Student: The target is a SUKH-3 domain-containing protein from Nocardia, possibly just one domain of it. Its sequence is MKKDFEPDEIDRWLTEAGWFPGRDIGQQAEEFIQIRIDDASRQGWQIVAPDTAIQFTRSYGELELPLPHKSPEAVLMLDPTVGYEGDAEDFAQLASDLNRKIFPIGVETYEFGVWLIDDIGRFFYLHHTGGYFLGMNAYEAFSSILSGNTLSDAEGYFV

The starting design, an 80-residue minibinder, is DIEYERRRVARMVRKNRKYREFLERSDDPRERFIGRGKFDATLKSLKASYKTLQEIAREEDVDFDEELDELAEVIEEAER

Computed backbone of the complex, before any changes:
């Protein structure tokens, strides 16, 4: 059975993890993003952070959001510094297929898929089975992961 | 789509082997935590795909012998 989350339910989930309206970790966000850029470069992937990734990381960076519907210990880690060598080729392919700049902004710890944001603020999920669409904005993406509903294939957004 | 399933299996096999290779080289605890998680999650999906491809092959009269052989091989490698 499908479940949707109201904005105030999402707000509570966020605030219980340390988020608040107007939250901005400032320069720390820039440092996290630079760490990810440097790590990607070591893996042979040259990336640039779009403003959407910077603004997202300013507001939500370093938060760990519980996913109790998955498991008691599962979280969404909103930290772009988490990365893994085996994913860079897939990130590059997704960016090419979307014809957009994209940037990793987190990883969830149930199936360890990576969350990415593109340069127009859309959210995507890269899993070992393929790429998927999370939402047109942060709240849609949060609702998607909390609901556990089947995600649309990212292919629907390829150019 | 049969070709979609073949590409998906090939992707998962490639990813699982890459994560294993990374874990053999890495000593950073945080990178190892994430890499181990990806490795274990991928392995779970490979096992599920083995069963699914067997069912599709039977029901659709489709030849997945190469994919099933590769899945069995990578699952054995992962569990060593």

What is the site like?

Tutor: Two binder helices face the target's Tyr84, Phe112, His128 and Thr129, amid acidic residues such as Glu89 and Asp90. Every structure and outcome here is computed, with no binding measurements behind it.

Student: Binder Met12 rests on target His128 and Thr129, and binder Ile34 on target Val107 and Phe112. Do Met12 to Arg and Ile34 to Leu undermine the starting design?

Tutor: Yes, severely: no reliable complex is predicted. Either substitution could disrupt close nonpolar packing.

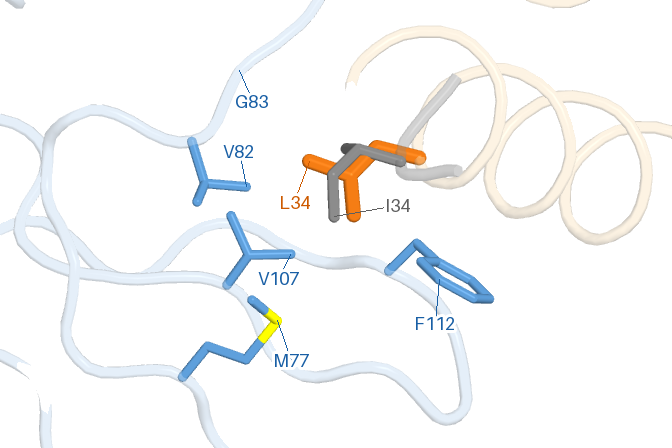
Ile34 to Leu near target Val107 and Phe112, with the old side chain gray, the new orange and target residues blue. Dashes in these pictures mark polar contacts in a single prediction; the text follows the consensus of the predictions, so the two can differ.

Student: Binder Lys38 touches target Tyr84, pairs with Asp87 and hydrogen-bonds to Phe112's backbone. How is binding affected by Lys38 to Arg with Ile34 to Ala?

Tutor: Very negatively, with no convincing placement predicted. Alanine may leave a gap against target Phe112, though the effects aren't separated.

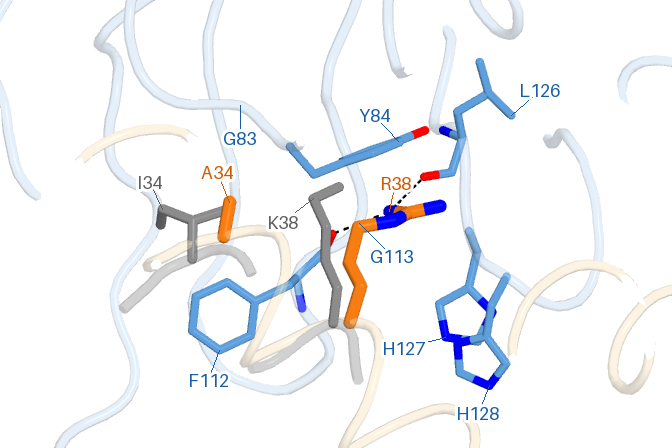
Lys38 to Arg and Ile34 to Ala near target Tyr84 and Phe112.

Student: Binder Arg8 leans on target Thr129. Is binding lower or higher after Arg8 to Gln with Lys38 to Arg?

Tutor: Predicted lower. Gln8 bonds to target Thr129's backbone and Arg38 adds target Gly83, but binder Arg11 loses target His127 and Gly130, perhaps offsetting those gains.

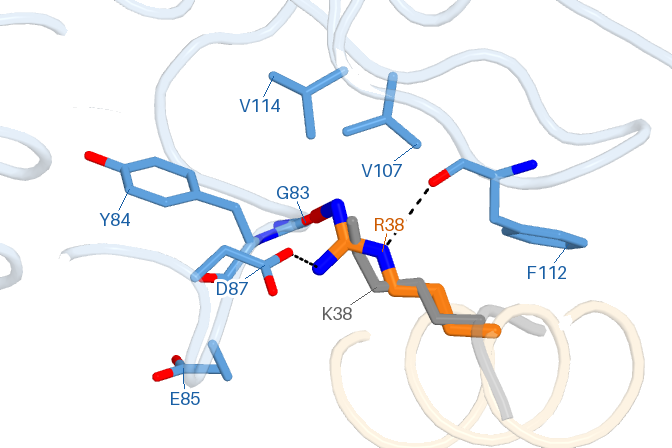
Lys38 to Arg near target Gly83, Tyr84 and Asp87.

Student: Imagine only Met12 to Val, at that contact with target His128 and Thr129. How would affinity compare?

Tutor: Predicted affinity is roughly unchanged, so methionine stays. Valine loses Thr129 but keeps His128, which may be enough.

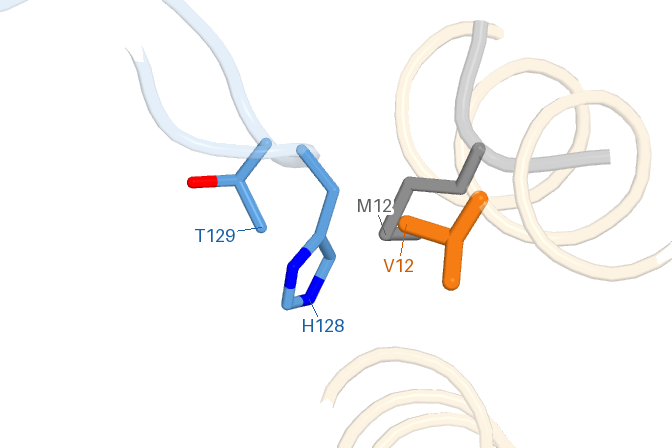
Met12 to Val beside target His128 and Thr129.

Student: Binder Gly37 grazes target Phe112, and binder Ala41 meets target Glu111. Is Gly37 to Phe with Ala41 to Leu an improvement or a regression?

Tutor: A large predicted regression, with no dependable binding arrangement. Added bulk may hold the helix off the target.

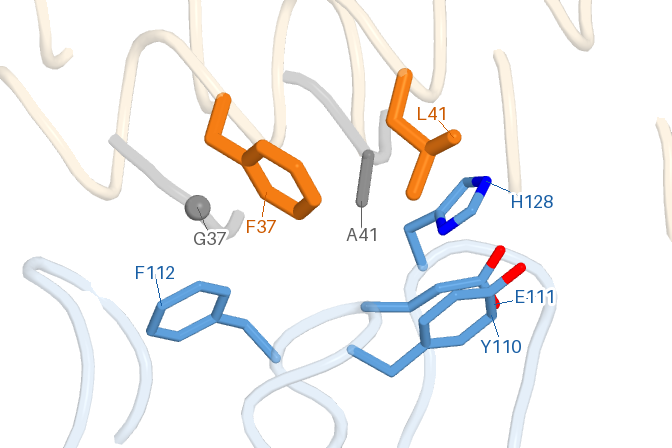
Gly37 to Phe and Ala41 to Leu near target Glu111 and Phe112.

Student: Does Gly37 to Arg alone, beside target Phe112, undermine the current lead?

Tutor: Yes, badly; the predicted complex is again unreliable. This position probably lacks room for large side chains.

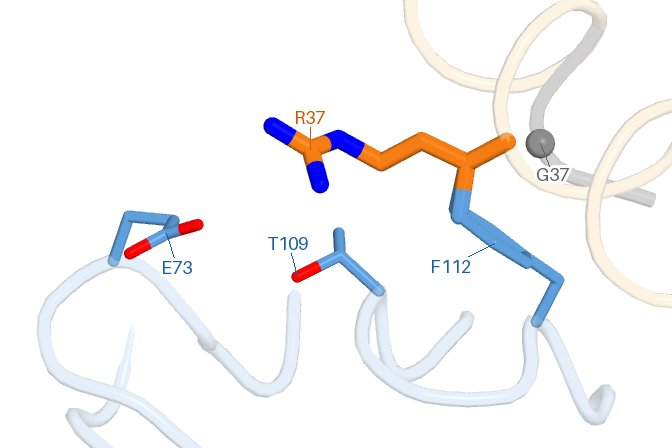
Gly37 to Arg near target Thr109 and Phe112.

Student: Binder Lys15 pairs with target Asp87 and Asp90 and bonds to Gly86's backbone. How does Lys15 to His affect binding?

Tutor: Negatively, in the prediction. Histidine only brushes target Asp90 and His128, apparently giving up lysine's bonds without replacing them.

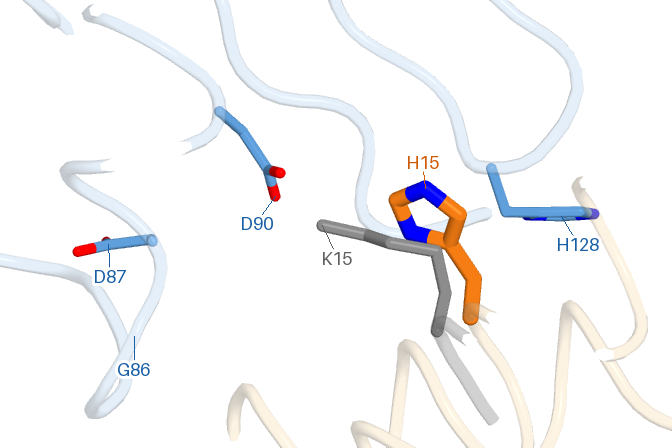
Lys15 to His near target Asp87, Asp90 and His128.

Student: Binder Glu31 lies close to target Asp39. Is binding lower or higher after Glu31 to Gln?

Tutor: Predicted higher, making this the current lead. Gln31 packs against target Tyr84 and bonds to Glu85's backbone. The neutral amide probably relieves repulsion between acids. Meanwhile, binder Lys18 replaces Arg11 and Arg14 in pairing with target Asp90.

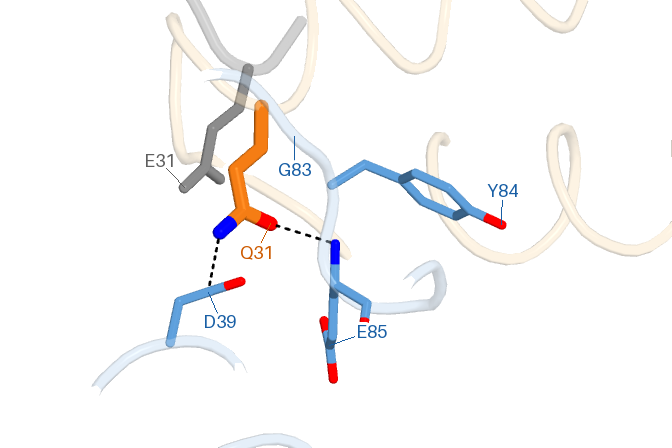
Glu31 to Gln near target Asp39, Tyr84 and Glu85.

Student: Binder Ser49 has no lasting target contact. Imagine the current lead with just Ser49 to Lys: how would affinity compare?

Tutor: Lower affinity is expected. Lysine makes no steady contact either, so the contacts don't explain the drop.

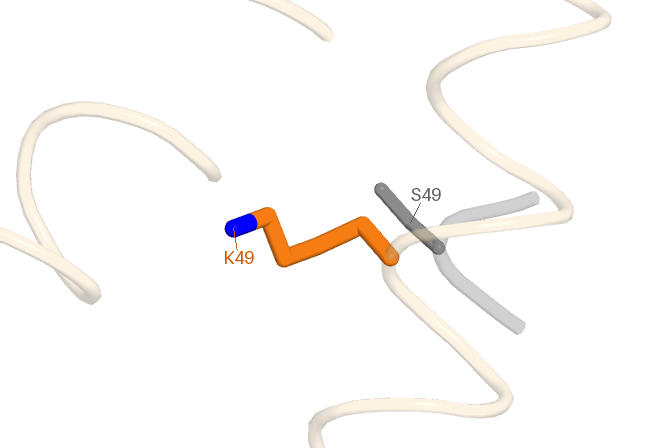
Ser49 to Lys, with no target residue close enough to draw.

Student: Binder Phe22 lies against target Tyr84 and Glu85. Is Phe22 to Gln an improvement or a regression?

Tutor: A predicted regression. Glutamine hydrogen-bonds to both, but that seems a poor exchange for an aromatic ring's broad packing surface.

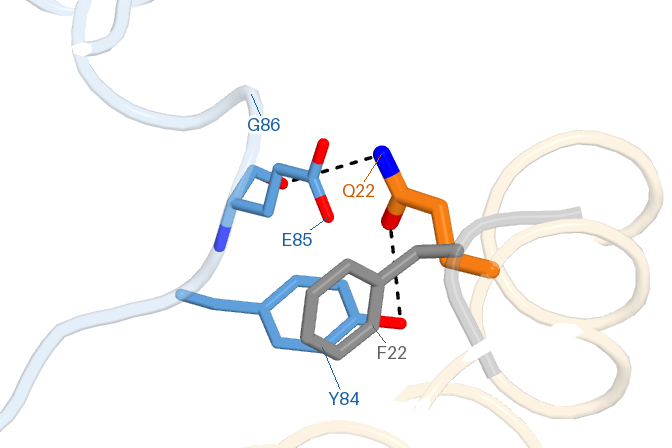
Phe22 to Gln beside target Tyr84 and Glu85.

Student: Binder Gly35 has no steady partner. Does Gly35 to Lys, with Phe22 to Met at that Tyr84 contact, undermine the current lead?

Tutor: Yes, heavily, by prediction. Lys35 bonds to the backbone of target Gly83 and Glu85, but binder Met22, Tyr19 and Gln31 all lack contact with target Tyr84. Uncovering that ring may be the cost.

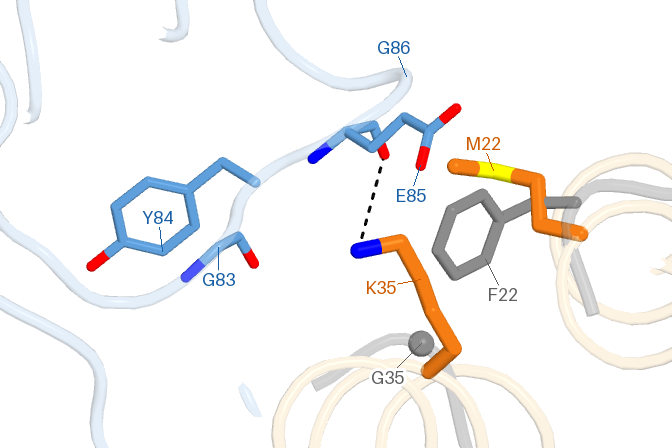
Phe22 to Met and Gly35 to Lys near target Gly83, Tyr84 and Glu85.

Student: Binder Tyr19 also packs against target Tyr84. How does Tyr19 to His affect binding?

Tutor: Very negatively, as modelled. Histidine keeps the contact and adds a hydrogen bond, but binder Gln31 loses Tyr84. The smaller, more polar ring may support this cluster poorly.

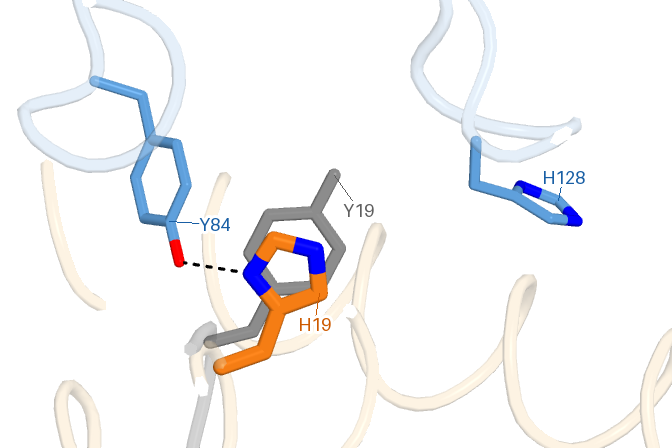
Tyr19 to His near target Tyr84 and His128.

Student: Binder Lys18 touches target Tyr84, bonds to Gly86's backbone and pairs with Asp90. Is binding lower or higher after Lys18 to Tyr?

Tutor: Predicted much lower. Tyrosine bonds to target Glu85 and touches Gly86 but cannot form a salt bridge, which likely matters on this acidic patch.

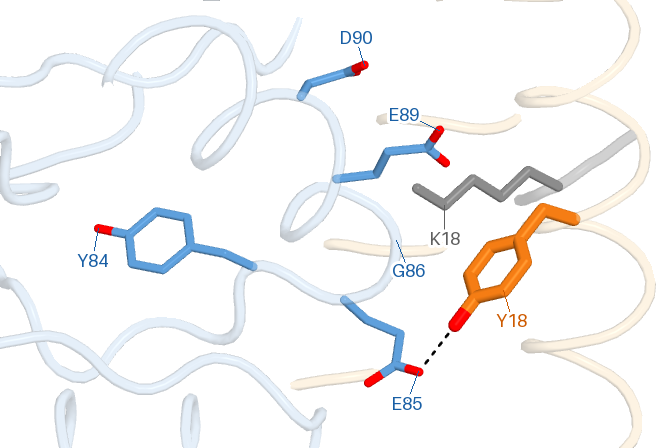
Lys18 to Tyr near target Glu85, Gly86 and Asp90.

Student: In the current lead, binder Lys38 contacts target Tyr84 and Phe112's backbone. Imagine only Lys38 to Arg: how would affinity compare?

Tutor: Computed affinity is lower. Arginine adds a salt bridge to target Asp87, yet binder Lys18 loses target Asp90 and binder Ile34 loses target Gly83. Its bulkier tip may unsettle the fit.

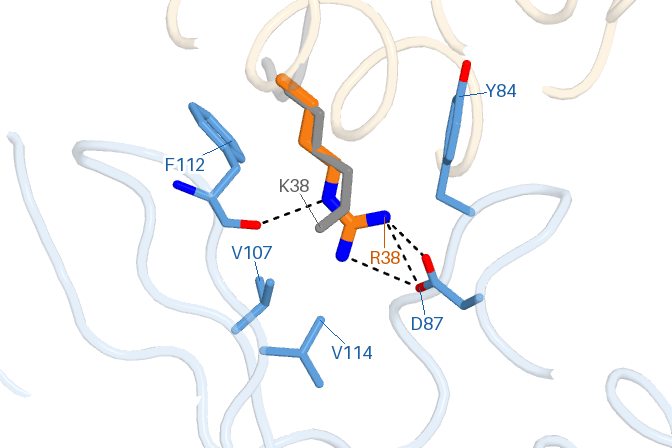
Lys38 to Arg near target Tyr84, Asp87 and Phe112.

Student: Binder Asp1 has no regular contact, while Lys15 now pairs with target Asp90 and touches His128. Is Asp1 to Ser with Lys15 to Asn an improvement or a regression?

Tutor: A predicted improvement, and both carry forward. Ser1 stays unengaged, Asn15 bonds to target His128's backbone, and binder Arg7 pairs with target Glu155. The short amide may suit that backbone, though neither substitution is isolated.

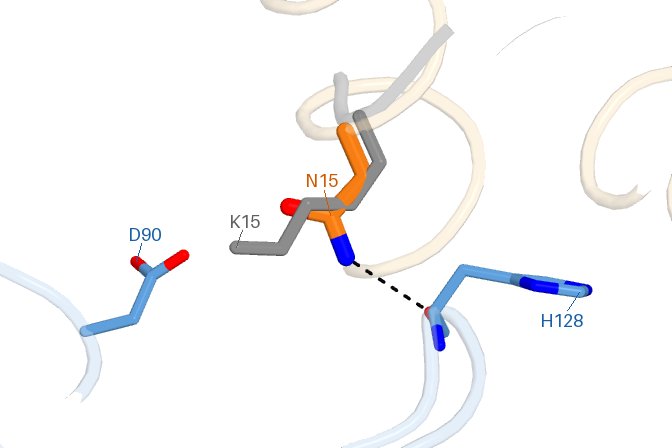
Lys15 to Asn near target Asp90 and His128.

Student: Binder Tyr4 skims target Tyr132 and Asp153; binder Arg11 bonds to target Thr129's backbone and touches Gly130. Do Tyr4 to Arg and Arg11 to Asn undermine the current lead?

Tutor: No, they are predicted to build on it, and both stay. Arg4 forms a salt bridge with target Asp153, Asn11 keeps the Thr129 bond, and binder Arg8 and Thr42 bond to target Tyr132 and His128 respectively. Charge pairing plausibly helps, but the credit can't be divided.

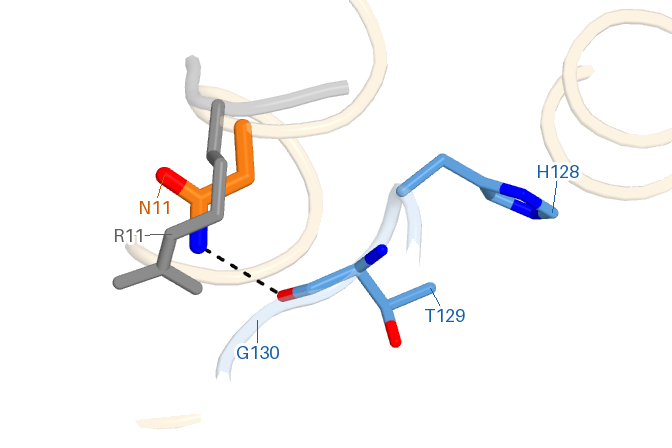
Arg11 to Asn beside target His128, Thr129 and Gly130.

Student: Binder Arg7 pairs with target Glu155, and binder Asn15 bonds to target His128. How is binding affected by Arg7 to Ala with Asn15 to Gly?

Tutor: Negatively, the prediction says. Neither replacement holds a target contact, and the new bonds from binder Arg8 and Thr42 disappear. Either truncation could be responsible.

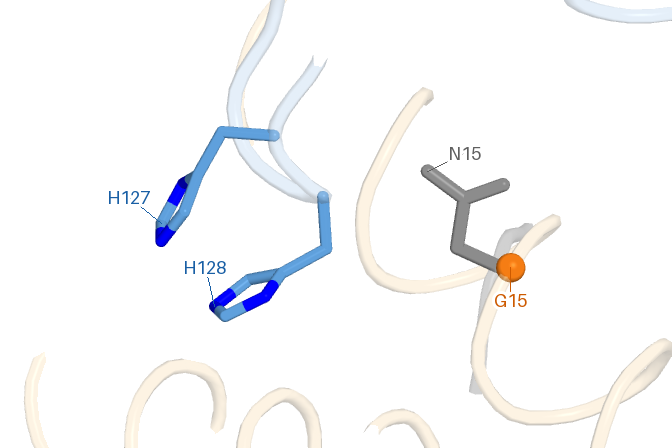
Asn15 to Gly near target His127 and His128.

Student: Which candidate is best overall?

Tutor: The one carrying Asp1 to Ser, Tyr4 to Arg, Arg11 to Asn, Lys15 to Asn and Glu31 to Gln. It has a confidently modelled interface and far better predicted binding than the start. Its sequence is SIERERRRVANMVRNNRKYREFLERSDDPRQRFIGRGKFDATLKSLKASYKTLQEIAREEDVDFDEELDELAEVIEEAER

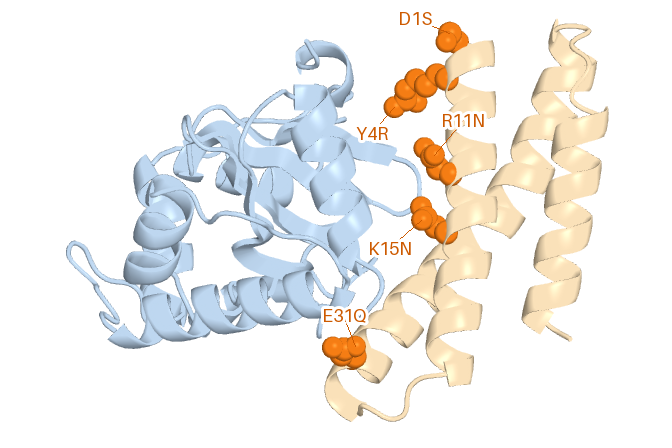
The final complex, with the target pale blue, the binder pale orange and side chains that differ from the start as orange spheres.

Student: What does this target want from a binder?

Tutor: The predictions favor binder Tyr19, Phe22 and neutral Gln31 around target Tyr84, with binder Ile34 and Lys38 spanning Tyr84 and Phe112. They favor positive charge from binder Lys18 at target Glu89 and Asp90, and probably from binder Arg4 and Arg7 at target Asp153 and Glu155. Short amides at binder positions 11 and 15 appear to suit the backbone of target Thr129 and His128, alongside methionine or valine at 12.

They disfavor an acid at binder position 31, bulk at 37, arginine at 38, lysine at 49, and trading the aromatic packing at 19 or 22 for extra hydrogen bonds.